Side-chain preferences of a nanobody against virulence-associated protein A

The target is virulence-associated protein A from Alphaproteobacteria, possibly one domain of it: MTTRNPERCPSHPGEILAEALENLDISKTEIARILQISRQHLHGVLKGTRPVTAATAARIGKLLGNGPALWLQLQANYDTWHALRDIDVSSIPTLTVGSVDAQIEHSH

The starting binder is a nanobody of 123 residues: EVQLVESGGGLVQPGGSLRLSCAASGFTFEVFNMSWVRQAPGKGLEWVATIRASGSKTDYVDSVKGRFTISRDNAKKSLYLQMNSLRAEDTAVYYCAAHLGSSPRDLEFLQYRGQGTLVTVSS

Co-folded model of the target and the binder:
């Protein structure tokens, strides 16, 4: 498998889902009914404004026959790429076992 | 159980033709985009061609354009690759692959891949 370019923004799982659902020739209203979620919830996922949760991944994975795992991995890739760019973590230290243990030992 | 089973490989002389087939089962074939990828001896995987789930759109790596034709039959759950004007550099194991994303080079969208069929182009 080709290694992913870490500089490229991963696709939101909703983009991939939207393409797959286009092939079914079924209205979004009927898809939402079959998935047992609101049309508003489905729309949010397809537009990328709502995440694919584990519950939604299970429903989509059943519908398409591919299970939940790919959907959750796609969501995690998307969220991680954005978090590492959107969240400033520069003031958070990377702890080591020695630094934590040394603090505990010196407090005696 | 999901299966993708390739067939049609073999030994052929340069300039010859082969038709590869891939039989799919265990998933909703008509929802997936399908690709052929190949691996030459000692090399990495190379994307060859993609066909959209509906069959409406195809795309090819430049080195095979005009010589190879990808097609699918959703009623038979089957994918095909017609290979004409074969060259020694086409020698590889050819894999059938199913994916949901539109970019086959980002293989993280690859859901399923078959075991492959060997094509040898040699005098």
């Amino acid at each position: 498998m080709t290694t992913r370019n870490p500089e490229r923004c991963p696709s939101h799982p909703g983009e991939i889902l939207a393409e797959a659902l286009e092939n079914l020739d079924i209205s979004k209203t009927e898809i939402a009914r079959i998935l047992q979620i609101s049309r508003q919830h489905l729309h949010g996922v397809l537009k990328g404004t709502r995440p694919v949760t584990a519950a939604t991944a299970a429903r989509i994975g059943k519908l398409l026959g591919n299970g939940p795992a790919l959907w959750l991995q796609l969501q995690a890739n998307y969220d991680t790429w954005h978090a590492l760019r959107d969240i400033d973590v520069s003031s958070i230290p990377t702890l080591t076992v020695g630094s934590v243990d040394a603090q505990i030992e010196h407090s005696h | 159980e999901v299966q993708l089973v390739e067939s049609g490989g073999g030994l052929v002389q340069p300039g010859g033709s082969l038709r590869l087939s891939c039989a799919a089962s265990g998933f909703t074939f008509e929802v997936f985009n399908m690709s052929w990828v190949r691996q030459a001896p000692g090399k990495g995987l190379e994307w060859v061609a993609t066909i959209r789930a509906s069959g409406s759109k195809t795309d090819y790596v430049d080195s095979v354009k005009g010589r190879f034709t990808i097609s699918r039959d959703n009623a038979k759950k089957s994918l095909y690759l017609q290979m004409n004007s074969l060259r020694a550099e086409d020698t590889a194991v050819y894999y059938c692959a199913a994916h949901l994303g539109s970019s086959p080079r980002d293989l993280e969208f690859l859901q399923y891949r078959g075991q492959g069929t060997l094509v040898t182009v040699s005098s």

The site combines hydrophobic helical residues of the target (I16, A20, L24, L63, L64, L70, W71 and L74) with its polar helical residues E19 and N23 and its loop residues M1, T2, R4, G65 and N66. Initially, the nanobody's CDR1 loop meets target L24 and L64, CDR2 meets E19 and N23, and CDR3 covers much of the rest. Numbering is sequential along each chain and follows no antibody scheme.

All structures and binding effects here are predictions, not experimental findings. Each variant is made from the best design so far, called the parent.

The V31A+L110I variant is predicted to bind more tightly than the starting design. In CDR1, V31 rests against target L24 and L64, whereas the smaller alanine sits against A20. Position 110 in CDR3 has no lasting contact as either residue, and binder D106 loses its salt bridge to target R8. A better fit at 31 is plausible, though this pair alone cannot assign credit. Both swaps are carried forward.

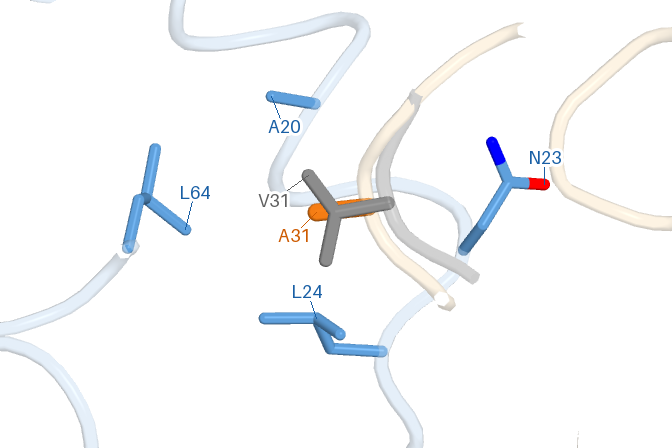
V31A beside target A20, N23, L24 and L64, with the old side chain gray, the new one orange and target residues blue. Throughout, dashed lines are the polar contacts of just the one model drawn; a bond that most other predictions lack is treated as absent in the text.

For A31V, the takeaway is that predicted binding deteriorates. Valine still touches target A20, but binder F27 leaves target G65, and T28 loses hydrogen bonds to the backbone of target L63 and L64. New contacts with target M1 and N77 do not compensate. Because I110 stays, this reversal isolates the advantage of alanine and suggests that a branched side chain displaces the neighboring part of CDR1.

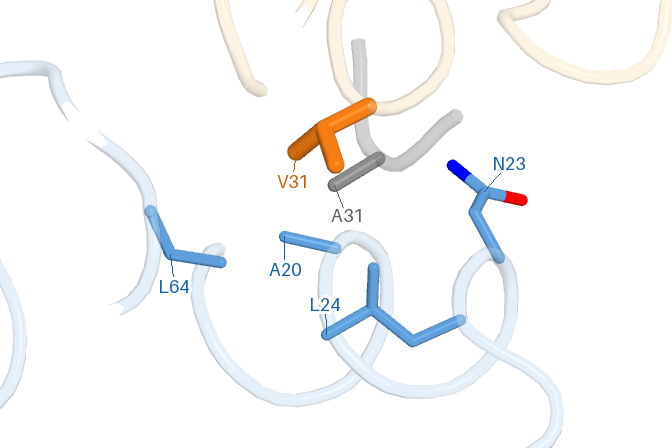
A31V with target A20, N23, L24 and L64.

Relative to the parent, A31G+R105K greatly weakens the predicted association. No reliable bound arrangement emerges. In the parent, A31 touches target A20, while R105 in CDR3 has no stable partner. Glycine may remove useful packing and loosen CDR1, although its effect cannot be separated from that of the lysine.

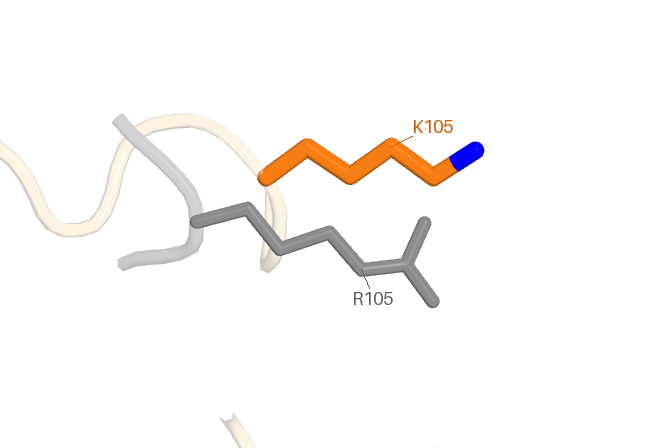
R105K, with the variant laid onto the parent's pose and no target residue near enough to draw.

F27Q+G101I is likely a large setback for binding. The parent's F27 in CDR1 lies against target G65, and its G101 in CDR3 grazes target I16 and E19. The variant cannot be placed with confidence. Losing an aromatic face against the exposed glycine backbone is one possible cause, but the isoleucine may also contribute.

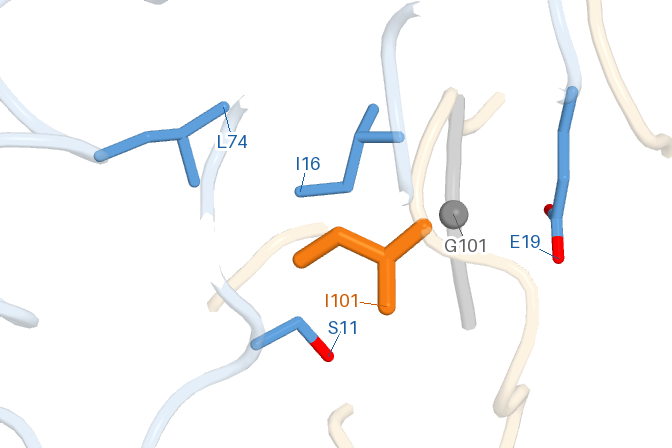
G101I with target S11, I16, E19 and L74.

The modelled complex with the A53G variant is tighter than the parent's. Removing this CDR2 methyl group reduces packing against target N23 to a light touch. Meanwhile, binder A31 gains a backbone hydrogen bond to target N23 and contact with L24, and binder N33 gains a hydrogen bond to target E19. The smaller residue seems to let CDR1 settle closer to the helix. A53G joins the parent.

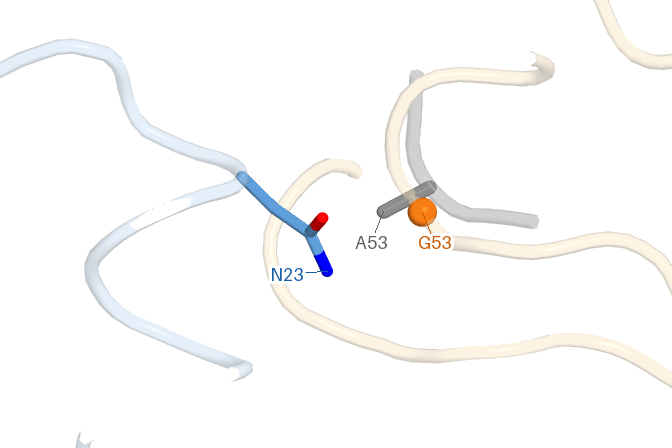
A53G beside target N23.

With D106W, predicted binding holds steady. Neither aspartate nor tryptophan keeps a contact with the target from this CDR3 position, which probably explains why so large a change in size and charge has little effect. The swap is not retained.

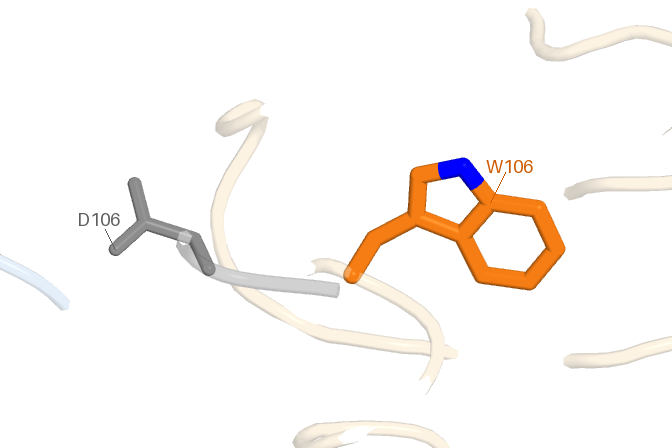
D106W, with the old binder laid onto the new pose and no target residue near enough to draw.

Compared with the parent, T28Y+E30T weakens the computed association. In CDR1, T28 nestles against target L64 and hydrogen bonds to the backbone of L63 and L64, with a further bond between main chains. Tyrosine trades all of this for contact with target L24, presumably because its hydroxyl lies too far out to replace threonine's. Binder position 30 only brushes target N23 and L24 before and after, so T28Y is the likelier cause.

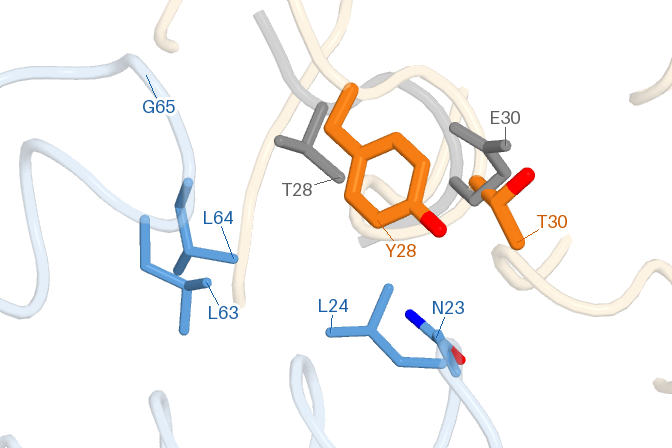
T28Y+E30T with target N23, L24, L63, L64 and G65.

F27Y+G101D is expected to be a major setback. Tyrosine only skims target L64 and G65, where phenylalanine lay against G65. Aspartate, like glycine, makes marginal contact with target I16 and E19. Two hydrogen bonds disappear, from binder N33 to target E19 and from binder Q111 to target N66. Repulsion between the aspartate and E19 could contribute, as could a poorly accommodated hydroxyl at 27.

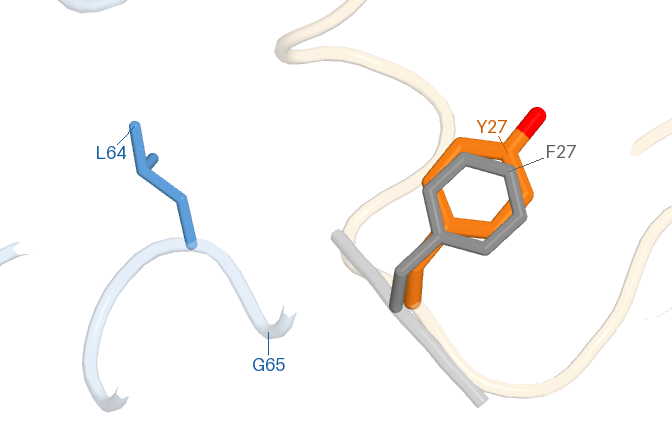
F27Y beside target L64 and G65.

The A31V+R105Y variant is predicted to bind far less tightly than the parent. Valine keeps the backbone hydrogen bond to target N23 and the contact with L24, and also reaches L64, but binder T28 loses its bond to the backbone of target L63. Y105 merely grazes target R8, where arginine had no stable partner. As with A31V alone, extra bulk at 31 appears to disturb T28.

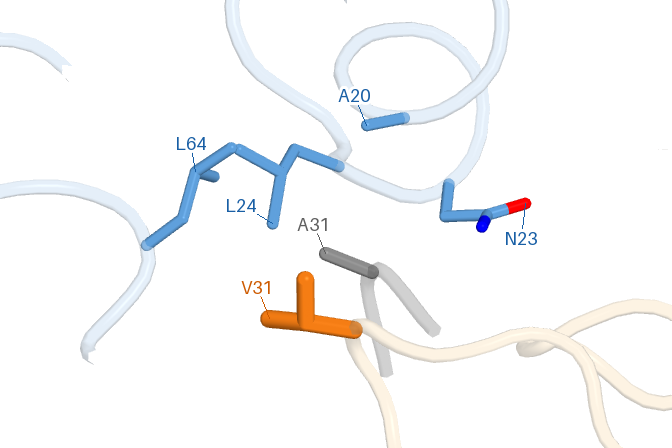
A31V among target A20, N23, L24 and L64.

The takeaway for E30K+E108G is that predicted binding improves. In CDR1, lysine lies against target N23, where glutamate only brushed N23 and L24. In CDR3, glycine gives up the packing and salt bridge of E108 with target R4, leaving faint contact with T2 and R4. That bridge is therefore dispensable in this combination. The gain may come from the new packing or from reduced negative charge near acidic target residues, and neither swap is isolated. Both are carried forward.

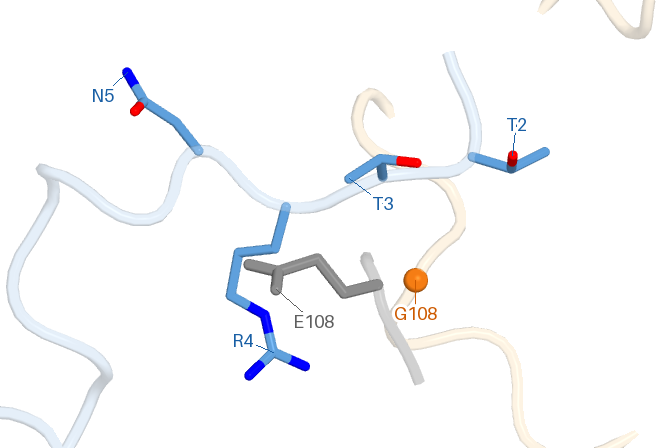
E108G with target T2, T3, R4 and N5.

Relative to this new parent, A31Y sharply weakens the modelled association. Alanine fits against target A20 and L24 while its backbone bonds to N23, but the tyrosine variant finds no convincing placement. An aromatic ring is probably too large for a space in which even valine is unfavorable.

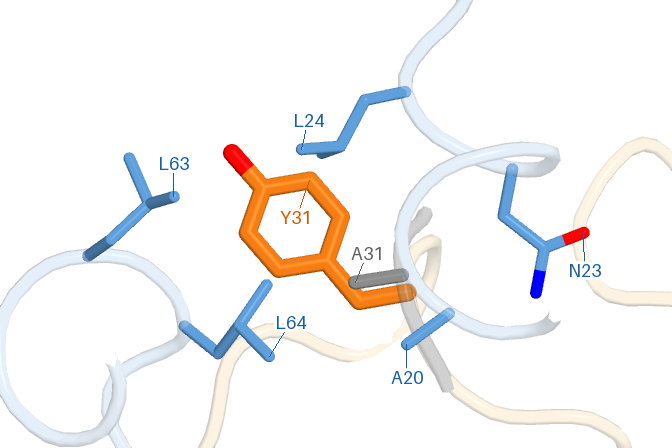
A31Y with target A20, N23, L24, L63 and L64.

G101K+L107V is likely a wash. Where glycine only grazed target I16 and E19, lysine lies along I16 and hydrogen bonds to S11, and binder S102 gains a bond to target E19. Position 107 in CDR3 has no lasting contact either way. There is thus room for a long side chain at 101, though the added contacts bring no net gain, perhaps because ordering a lysine has a cost. The parent stays.

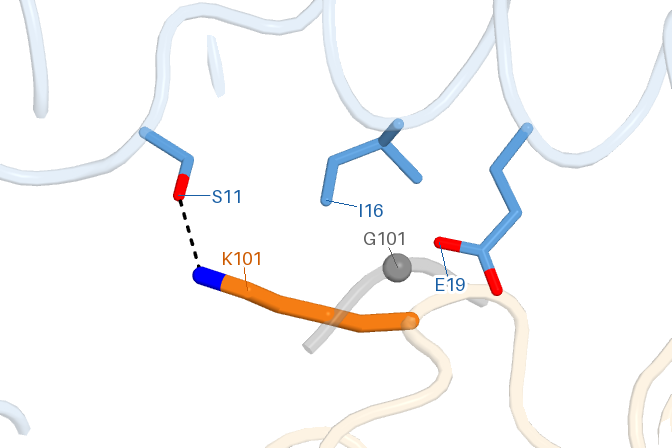
G101K with target S11, I16 and E19.

The computed complex with T28A+F32M is much weaker than the parent's. Alanine preserves the main-chain bond and packing with target L64 but lacks the hydroxyl that bonds to the L63 and L64 backbone. Further along CDR1, methionine loses the contact of F32 with target N66. A new bond from binder Y112 to the backbone of target G65 does not offset these losses, either of which could matter.

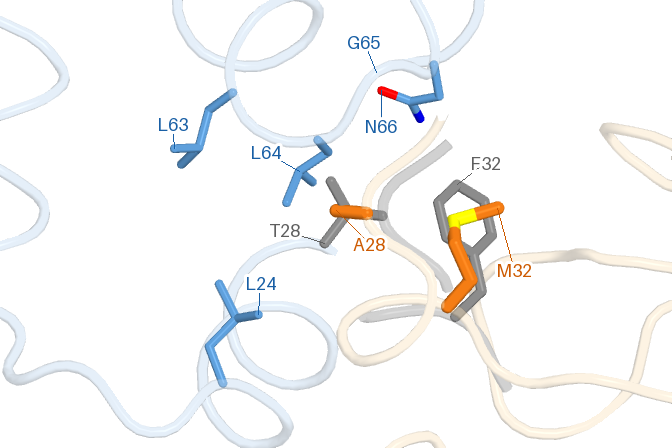
T28A+F32M with target L24, L63, L64, G65 and N66.

For D106A+F109M, binding is predicted to hold steady. Binder position 106 remains without a stable partner, and methionine gives up the contact between F109 and target L74. This piece of CDR3 packing appears not to be essential, at least when the replacement is hydrophobic. Neither swap is kept.

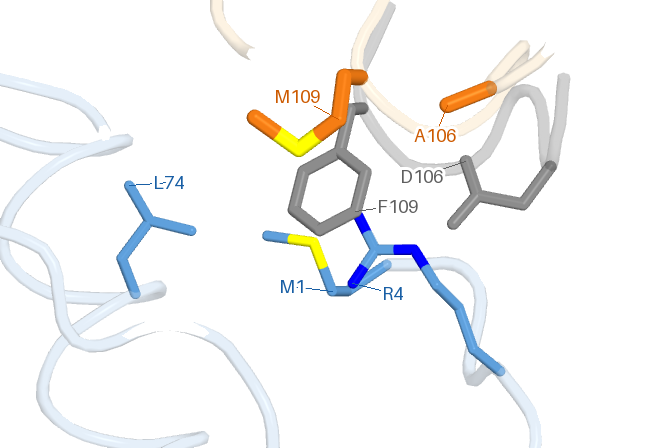
D106A+F109M with target M1, R4 and L74.

Against the parent, F27R+F109E greatly weakens the predicted association. Arginine leaves target G65 and just reaches K62, while glutamate leaves target L74 for glancing contacts with R8 and S11. Binder T28 also loses bonds to the backbone of target L63 and L64, and K30 parts from target N23. Charged residues seem poor substitutes for these rings. The disruption across CDR1 points toward F27R, without excluding F109E.

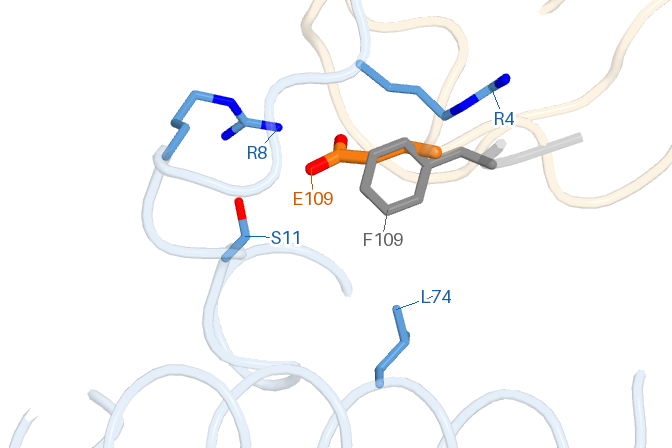
F109E with target R4, R8, S11 and L74.

A31Y+G101Y is likely a severe setback. No dependable complex is obtained to compare with the parent, in which A31 fits against target A20 and L24 and G101 skims I16 and E19. A31Y has a similar effect alone, so the result says little about tyrosine at 101.

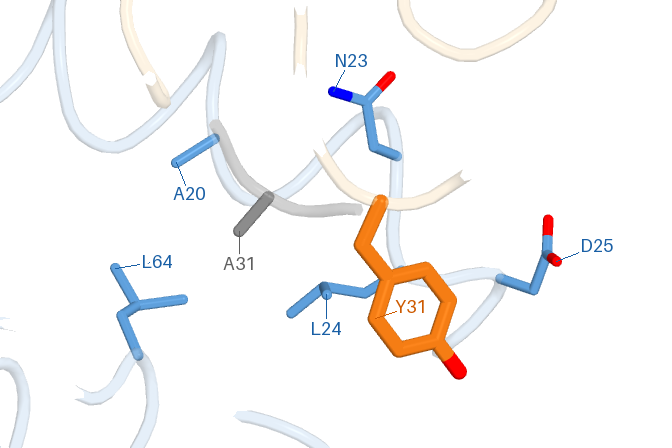
A31Y with target A20, N23, L24, D25 and L64.

The T28V+G53A variant is expected to bind far less tightly than the parent. Valine resembles threonine in shape but has no hydroxyl, and it loses the hold on target L63 and L64, only grazing L24. A53 regains its packing against target N23, while binder K30 and A31 lose their respective packing and hydrogen bond with that residue. Binder Y112 again bonds to the backbone of target G65. Both swaps plausibly contribute, given the earlier results at these positions.

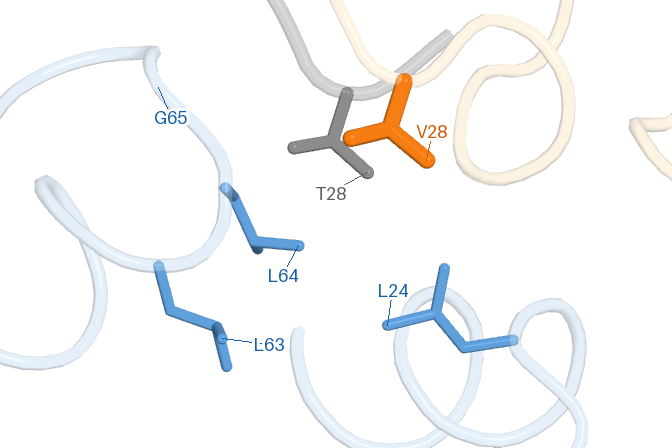
T28V with target L24, L63, L64 and G65.

The takeaway for R105W is that computed binding stays about the same. Neither side chain engages the target persistently, consistent with this part of CDR3 lying outside the interface. Binder L107 picks up contact with target L74 without evident benefit, and the parent is unchanged.

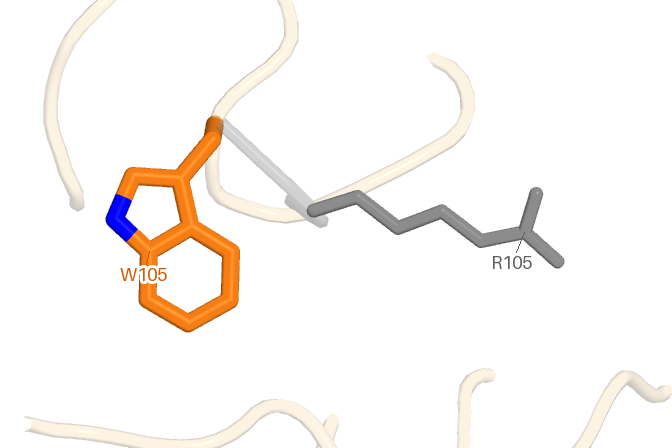
R105W, with the old binder laid onto the new pose and no target residue near enough to draw.

Relative to the parent, F32K greatly weakens the predicted association. The ring of F32 rests against target N66, and with lysine the binder has no well-defined position on the target. This single swap shows that position 32 matters, probably because a flexible, charged chain cannot supply the ring's flat packing surface or its support for CDR1.

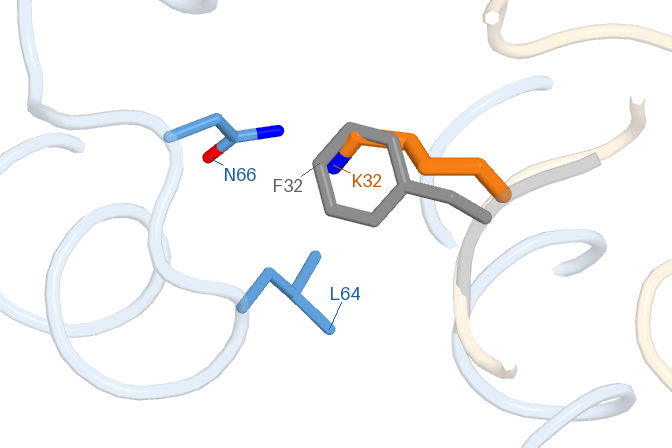
F32K beside target L64 and N66.

The best design overall carries E30K+V31A+A53G+E108G+L110I. It is predicted to bind far better than the start, with moderate confidence in the modelled interface. Its sequence is: EVQLVESGGGLVQPGGSLRLSCAASGFTFKAFNMSWVRQAPGKGLEWVATIRGSGSKTDYVDSVKGRFTISRDNAKKSLYLQMNSLRAEDTAVYYCAAHLGSSPRDLGFIQYRGQGTLVTVSS

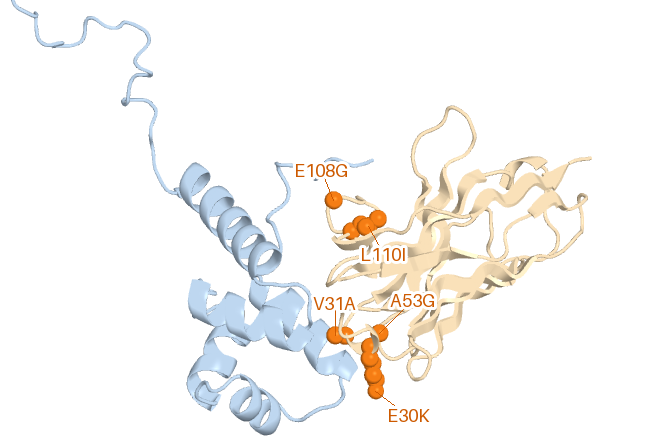
The whole final complex, with the target pale blue, the binder pale orange and the side chains that differ from the start as orange spheres.

The predictions favor a binder whose CDR1 lies close against the target's A20, N23 and L24 and its L63 to N66 segment. On the binder, position 28 is best served by threonine, whose hydroxyl reaches the target backbone, and position 31 by alanine. Phenylalanine is favored at 32 and, on the evidence of paired swaps, at 27. Glycine at 53 appears to permit the close approach, and lysine at 30 is favored together with glycine at 108.

The rest of the modelled interface depends largely on positions that are never varied, so their preferences are inferred from contacts alone. Binder N33 and R52 offer polar and positive partners to target E19, the hydrophobic L100 covers target I16, L70 and W71, and Q111 and Y112 engage target N66.

The predictions argue against more bulk at binder position 31, loss of the short hydroxyl side chain at 28, and charged or polar replacements for the CDR1 phenylalanines. Glycine at 31 and acidic residues at 101 or 109 are also suspect, though each is seen only alongside another swap. Tryptophan at 105 or 106 is tolerated but brings no predicted gain.